# Fitting a minibinder to a GspH domain protein

A leucine stands partway along a target helix, with a greasy stretch to one side and charged residues to the other. It belongs to a general secretion pathway GspH domain-containing protein from Burkholderiales, and our three-helix, 75-residue binder gathers around it.

Target: MALVVGLVPIAFGRLHESAQYRDTVRAVLTDLRAARQQAQSQGAETRFAVDLRARSFGVEGGPQREVPEPLTLRAVMAAETADADGRLAISFLPRGGASGGSVDLIRPSGSGVRLRVDWFTGRVEQEAIEP

Starting binder: SNSSSDEELFNELYSLMQEIIYAIQSGKSKEEIRELIEKFKKAFKKFIEYLDDDDDDDFDPVYELIRIFERIANQ

A model of the two together, with the target as the first chain:
């Protein structure tokens, strides 16, 4: 039983970090795709927001989601840089396309994913980040 | 298709772990403990089968826990 007591926290720490990372990646993808769909269905520009200071993201006007520690959130926008408060947006257009940019989620190991929004199609592409 | 989030699967794994430890400490039959281990293994397989990315997760400690529990249940 002594080996179990020491091993359980290690095992479940790794499971928990993996679960949080995967769920966070899916949540960002879901909201990016939702912003694109909403722009098309409503015939109006819809923005996906990232707040680097609050460590949050979401479709503007909707629920904002938090990125849990110890994940690192990075964002790069094709047209504009972050303002002084670290707020950024990717705009999705009613006829397709977007302002472009990417959202990175990086694990404590240094590995992670880049979720890149193509400016021409508005589609999200996934690229692995290697340590 | 899998309808559970990964944190829901994590919670299931954690709950099963608590059940296995309780069963061992309570002196439950080896067959009862083996059944719980099989439930844990099935939930863990589900947890790792639905990965969408090229991550480098190291779950060796989970496999070691399973080995320890199987040893206890089969001695």

That leucine is the target's L15. Every structure and binding change here comes from a computer model, not from measurement. Mutations are always in the binder, and each variant is built on and compared with the best design so far.

## 1. F47Y+L51Y

Problem: Binder F47 contacts target L15, S18, A19 and R22, and L51 rests against R22. Up, down, or flat: predicted binding after F47Y+L51Y?

Solution: Down. Y47 keeps only L15, while Y51 meets A19 and R22. The added hydroxyl at 47 may fit poorly, though either mutation could be responsible.

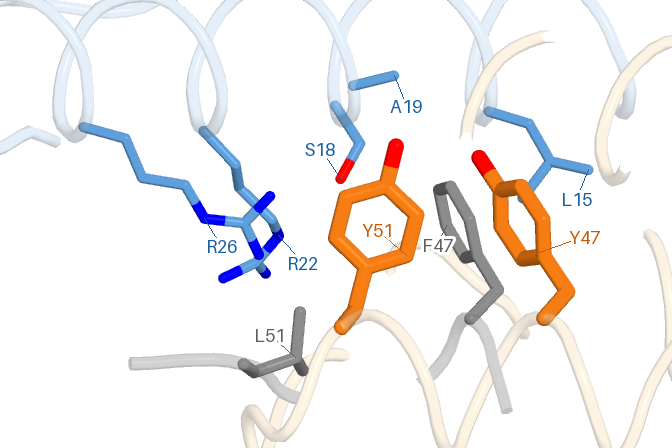
F47Y+L51Y near target L15, S18, A19, R22 and R26, with old side chains gray, new ones orange and target residues blue. Throughout, dashed lines are the polar contacts of just the one model drawn; the text goes by what most predictions agree on, which may be fewer bonds.

## 2. F10L+L65N

Problem: Binder F10 touches target F12, L15 and H16, and L65 covers V4, L7 and V8. Does F10L+L65N affect predicted binding?

Solution: It seems to: binding weakens sharply. L10 trades F12 for A19. N65 hydrogen-bonds to the backbone of L7 but leaves both valines. A polar amide plausibly suits this greasy patch badly, but two things have changed.

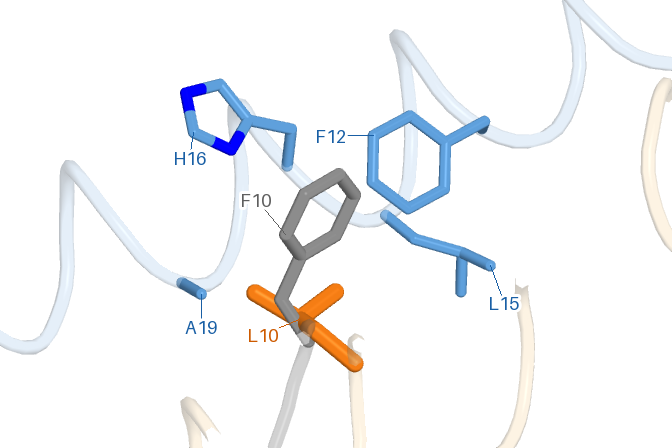
F10L beside target F12, L15, H16 and A19.

## 3. F10L

Problem: Take binder F10 again, against target F12, L15 and H16. With F10L alone, does the modelled binder hold on any differently?

Solution: Not really. L10 keeps those partners and adds A19, so a ring seems optional here. That points to L65N as the main cost in the previous variant.

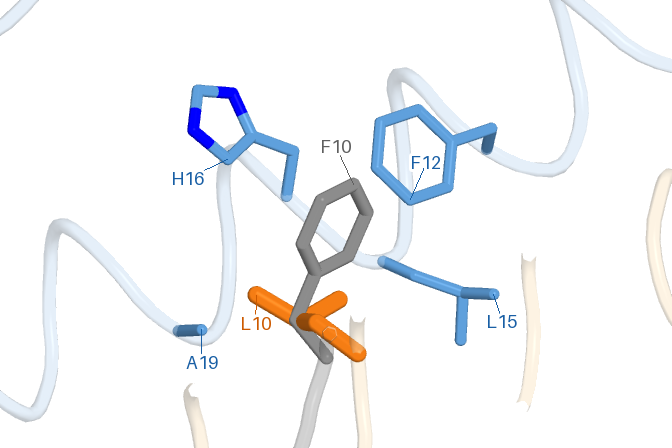
F10L with target F12, L15, H16 and A19.

## 4. P61I

Problem: In binder helix 3, P61 nestles against target L7, I10, A11 and R14. Up, down, or flat: predicted binding after P61I?

Solution: Down. I61 loses R14, and nearby binder D56 and D57 lose hydrogen bonds. Proline's rigid ring may set the local backbone shape.

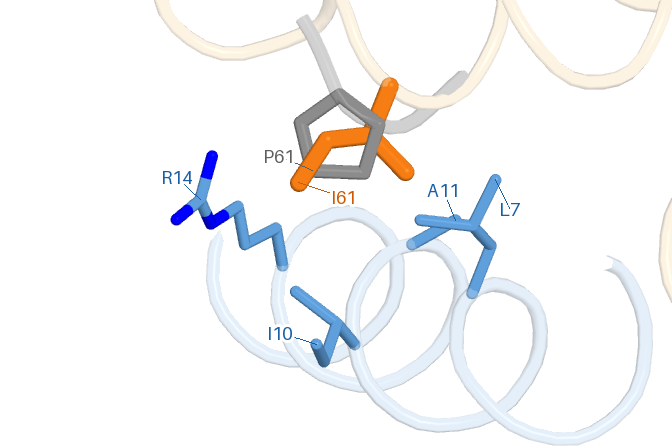
P61I beside target L7, I10, A11 and R14.

## 5. Y50F+L51K

Problem: In a binder loop, Y50 grazes target R26 and L51 leans on R22. Does Y50F+L51K affect predicted binding?

Solution: It seems to: binding improves, and we carry both mutations forward. Neither new residue touches the target steadily, so the contacts don't explain the gain.

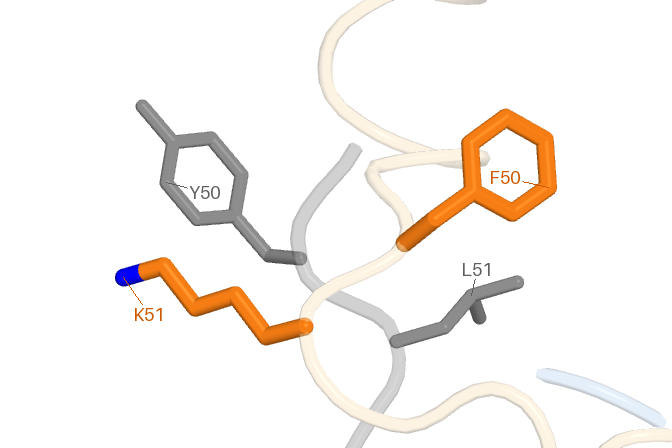
Y50F+L51K, with the old binder laid onto the new pose and no target residue close enough to draw.

## 6. L13V

Problem: In binder helix 1, L13 touches target F12 and L15. If we swap in L13V, does the modelled grip change?

Solution: Yes, it loosens. V13 keeps L15 but loses F12. Valine is hydrophobic too, but probably too short to span both.

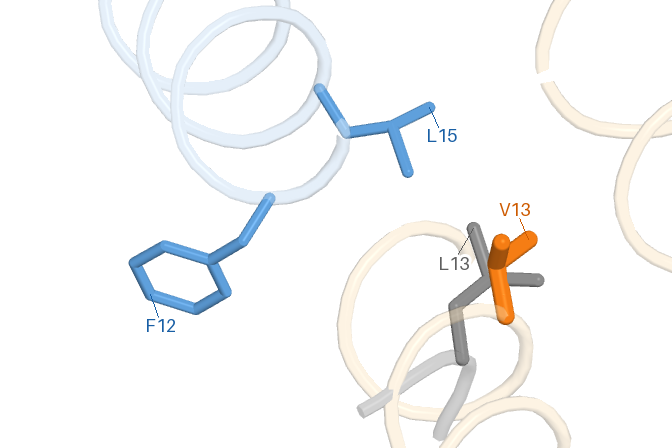
L13V beside target F12 and L15.

## 7. D6T+D57H

Problem: Binder D6 forms salt bridges with target R22 and R26. Binder D57 pairs with R107 and hydrogen-bonds to S18. Up, down, or flat: predicted binding after D6T+D57H?

Solution: Down. T6 hydrogen-bonds to D23, and H57 only brushes R14. The lost salt bridges are a likely cause, though we cannot divide the blame.

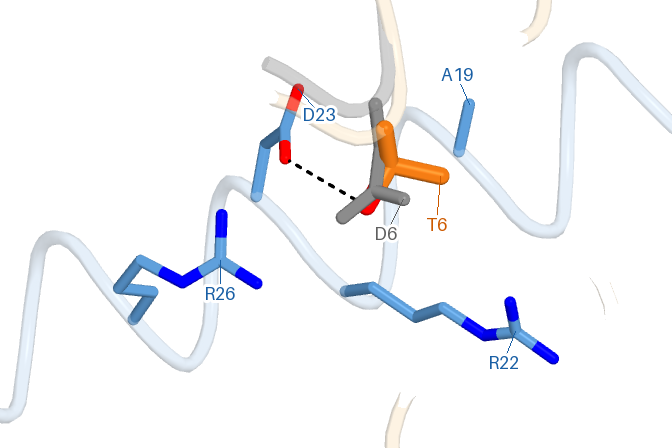
D6T beside target A19, R22, D23 and R26.

## 8. I68S

Problem: Binder I68 only skims target L3, V4 and L7. Does I68S affect predicted binding?

Solution: It doesn't appear to. S68 skims the same residues. A position this peripheral can apparently accept a small polar side chain.

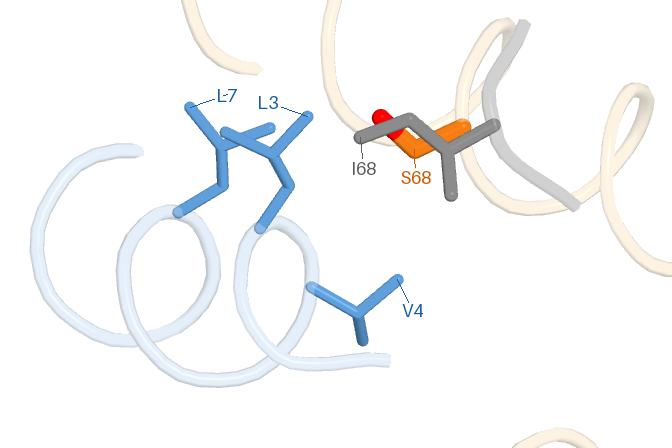
I68S near target L3, V4 and L7.

## 9. P61V+V62P

Problem: Binder P61 meets target L7, I10, A11 and R14, and V62 meets A11 and L15. With P61V+V62P, does the modelled binder hold on any differently?

Solution: Yes, it holds far less well. P62 keeps the valine's partners, but V61 keeps only A11, and binder D58 and F59 lose contacts with target R14. Moving the proline may distort helix 3.

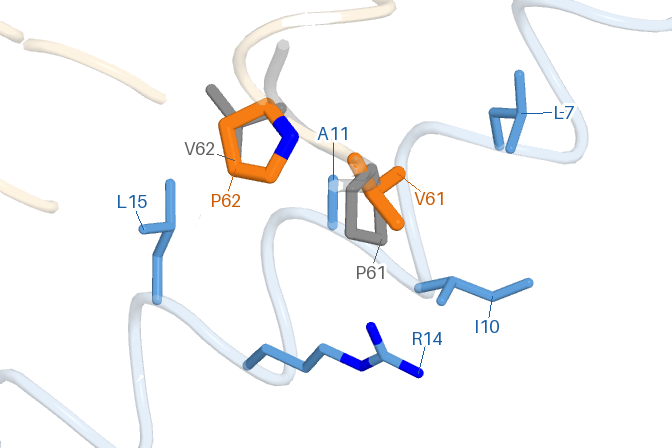
P61V+V62P beside target L7, I10, A11, R14 and L15.

## 10. D57L

Problem: Binder D57 bonds to target S18 and R107 but lies near the like-charged E17. Up, down, or flat: predicted binding after D57L?

Solution: Down. L57 lies against R14, E17 and S18 without the polar bonds. Those bonds seem worth more than relief from the repulsion.

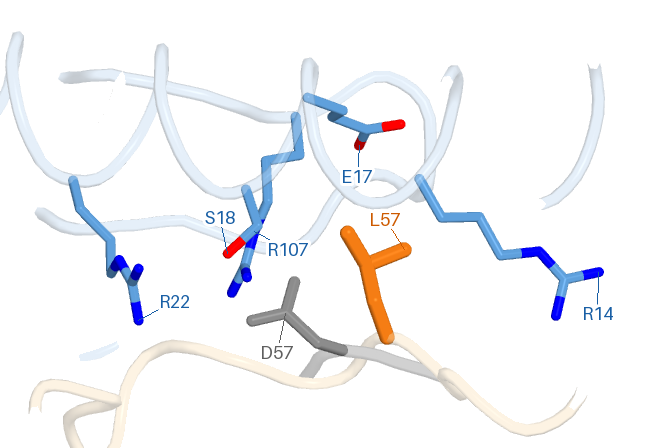
D57L among target R14, E17, S18, R22 and R107.

## 11. D6H+D57A

Problem: Binder D6 pairs with target R22 and R26, and D57 with R107. Does D6H+D57A affect predicted binding?

Solution: It seems to: binding weakens. H6 hydrogen-bonds to D23 and R26, while A57 hardly reaches S18 or R107. Every variant lacking D57 has fallen, which suggests its carboxylate matters.

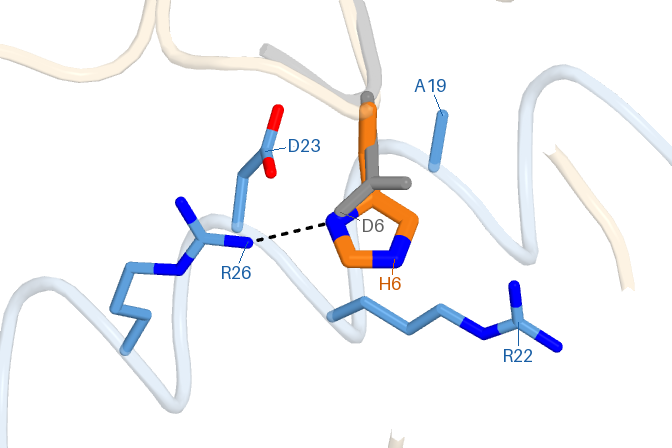
D6H beside target A19, R22, D23 and R26.

## 12. E7M

Problem: Binder E7 touches target A19 and makes a backbone hydrogen bond with D23, whose negative charge it shares. If we swap in E7M, does the modelled grip change?

Solution: Yes, it tightens, and E7M joins the best design so far. M7 keeps A19 and the hydrogen bond, and adds H16. A flexible, neutral chain probably helps by removing repulsion while covering more surface.

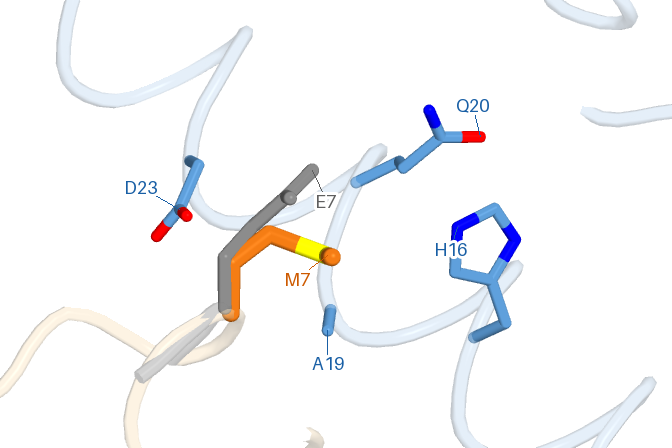
E7M beside target H16, A19, Q20 and D23.

## 13. D54V+V62A

Problem: Binder loop residue D54 bonds to target S18 and R107, and V62 contacts A11 and L15. Up, down, or flat: predicted binding after D54V+V62A?

Solution: Down. V54 has no lasting partner, and A62 only grazes A11 and L15. Lost polar bonds, thinner hydrophobic contact or both could explain it.

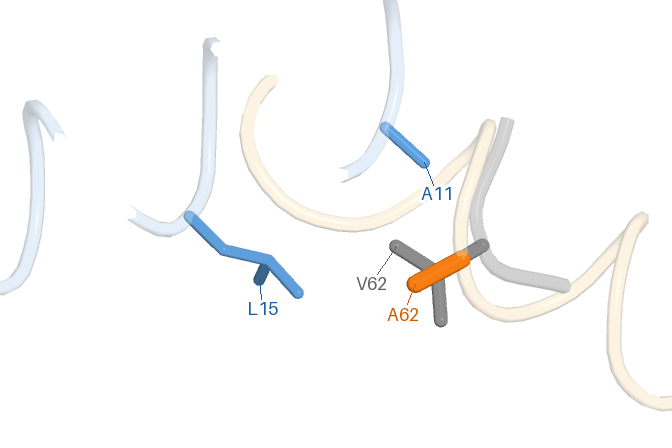
V62A near target A11 and L15.

## 14. D6H+F10Y

Problem: Binder D6 now has its salt bridge with target R26, and F10 touches F12, L15 and H16. Does D6H+F10Y affect predicted binding?

Solution: It doesn't appear to. Y10 keeps the same partners, and H6 hydrogen-bonds to R26. That bond, with less repulsion from target D23, may offset the lost salt bridge.

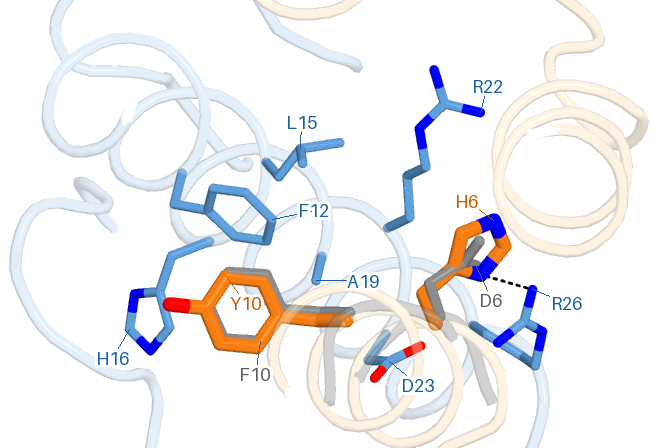
D6H+F10Y along target F12, L15, H16, A19, R22, D23 and R26.

## 15. F10Y+M17L

Problem: Binder F10 lies on target F12, L15 and H16, and M17 on V8 and F12. With F10Y+M17L, does the modelled binder hold on any differently?

Solution: Not really. Both new residues keep their predecessors' partners, so similar hydrophobic bulk seems sufficient.

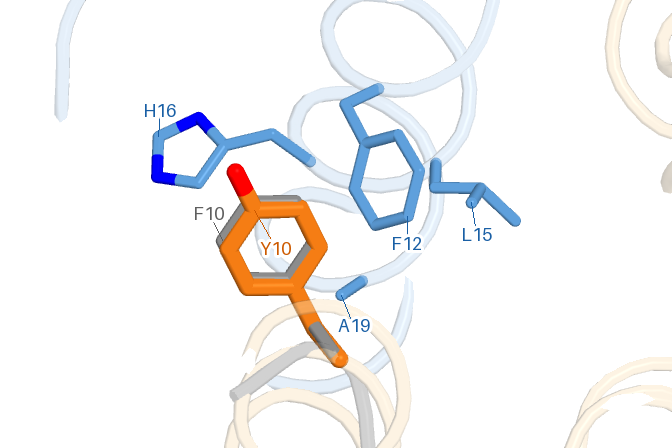
F10Y beside target F12, L15, H16 and A19.

## 16. M7F+D53A

Problem: Binder M7 contacts target H16 and A19. Binder D53 touches Y21 and makes a backbone hydrogen bond with R107. Up, down, or flat: predicted binding after M7F+D53A?

Solution: Down. F7 leaves H16 for Q20 and loses its hydrogen bond with D23, while A53 makes no consistent contact. Either the stiff ring or the lost loop contacts could be the cause.

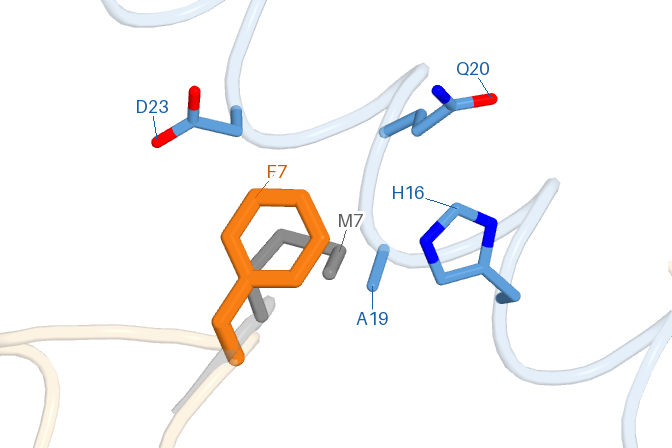
M7F beside target H16, A19, Q20 and D23.

## 17. S5A+F59I

Problem: Binder S5 brushes target D23 and R26, while F59 lies across R14, L15 and S18. Does S5A+F59I affect predicted binding?

Solution: It seems to: binding weakens greatly. A5 has no steady partner, I59 scarcely reaches L15, and binder L13 and F44 lose L15 too. The missing ring is the likelier cause, though it is not tested alone.

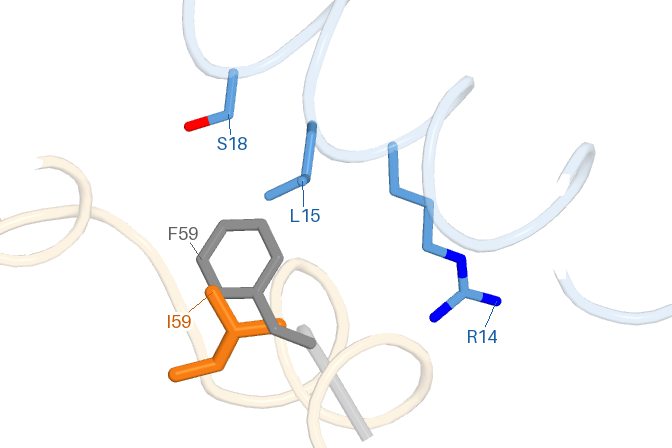
F59I beside target R14, L15 and S18.

## 18. F50M

Problem: Binder F50 makes only glancing contact with target R22. If we swap in F50M, does the modelled grip change?

Solution: Not really. M50 merely brushes R22 and R26, so this position seems to add little directly.

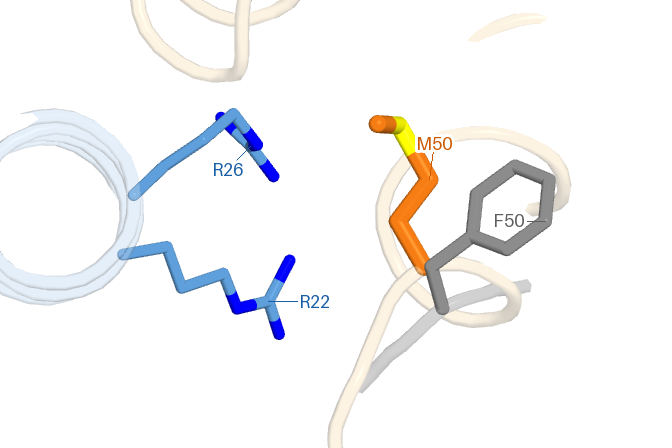
F50M near target R22 and R26.

## What the target wants

The best design overall is variant 12, carrying E7M+Y50F+L51K. It is predicted to bind better than the start, with a confidently modelled interface.

Final binder: SNSSSDMELFNELYSLMQEIIYAIQSGKSKEEIRELIEKFKKAFKKFIEFKDDDDDDDFDPVYELIRIFERIANQ

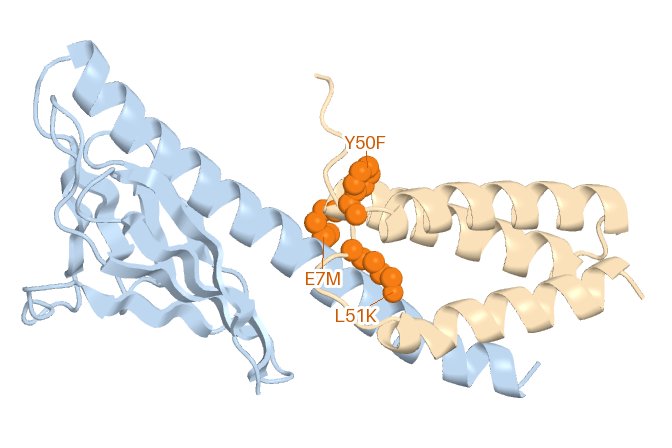
The final complex, with the target pale blue, the binder pale orange and side chains that differ from the start as orange spheres.

The predictions favor a close hydrophobic wrap around target F12 and L15. Binder 13 prefers leucine to valine, whereas 10 accepts phenylalanine, leucine or tyrosine. Keep binder F47, F59 and V62, although their evidence comes from paired mutations. Over target V4, L7 and V8, binder 65 should stay hydrophobic, and proline suits 61.

On the polar side, the predictions favor aspartate at binder 57, and probably 54, near target S18 and R107. Binder 6 can meet target R26 with aspartate or histidine, while 7 does better with methionine than with an acid beside target D23. Binder F50 and K51 help as a pair for unclear reasons.

Avoid shortening the side chains around target L15, putting polar groups into the middle of the greasy patch, moving the proline or stripping the acids near target R107.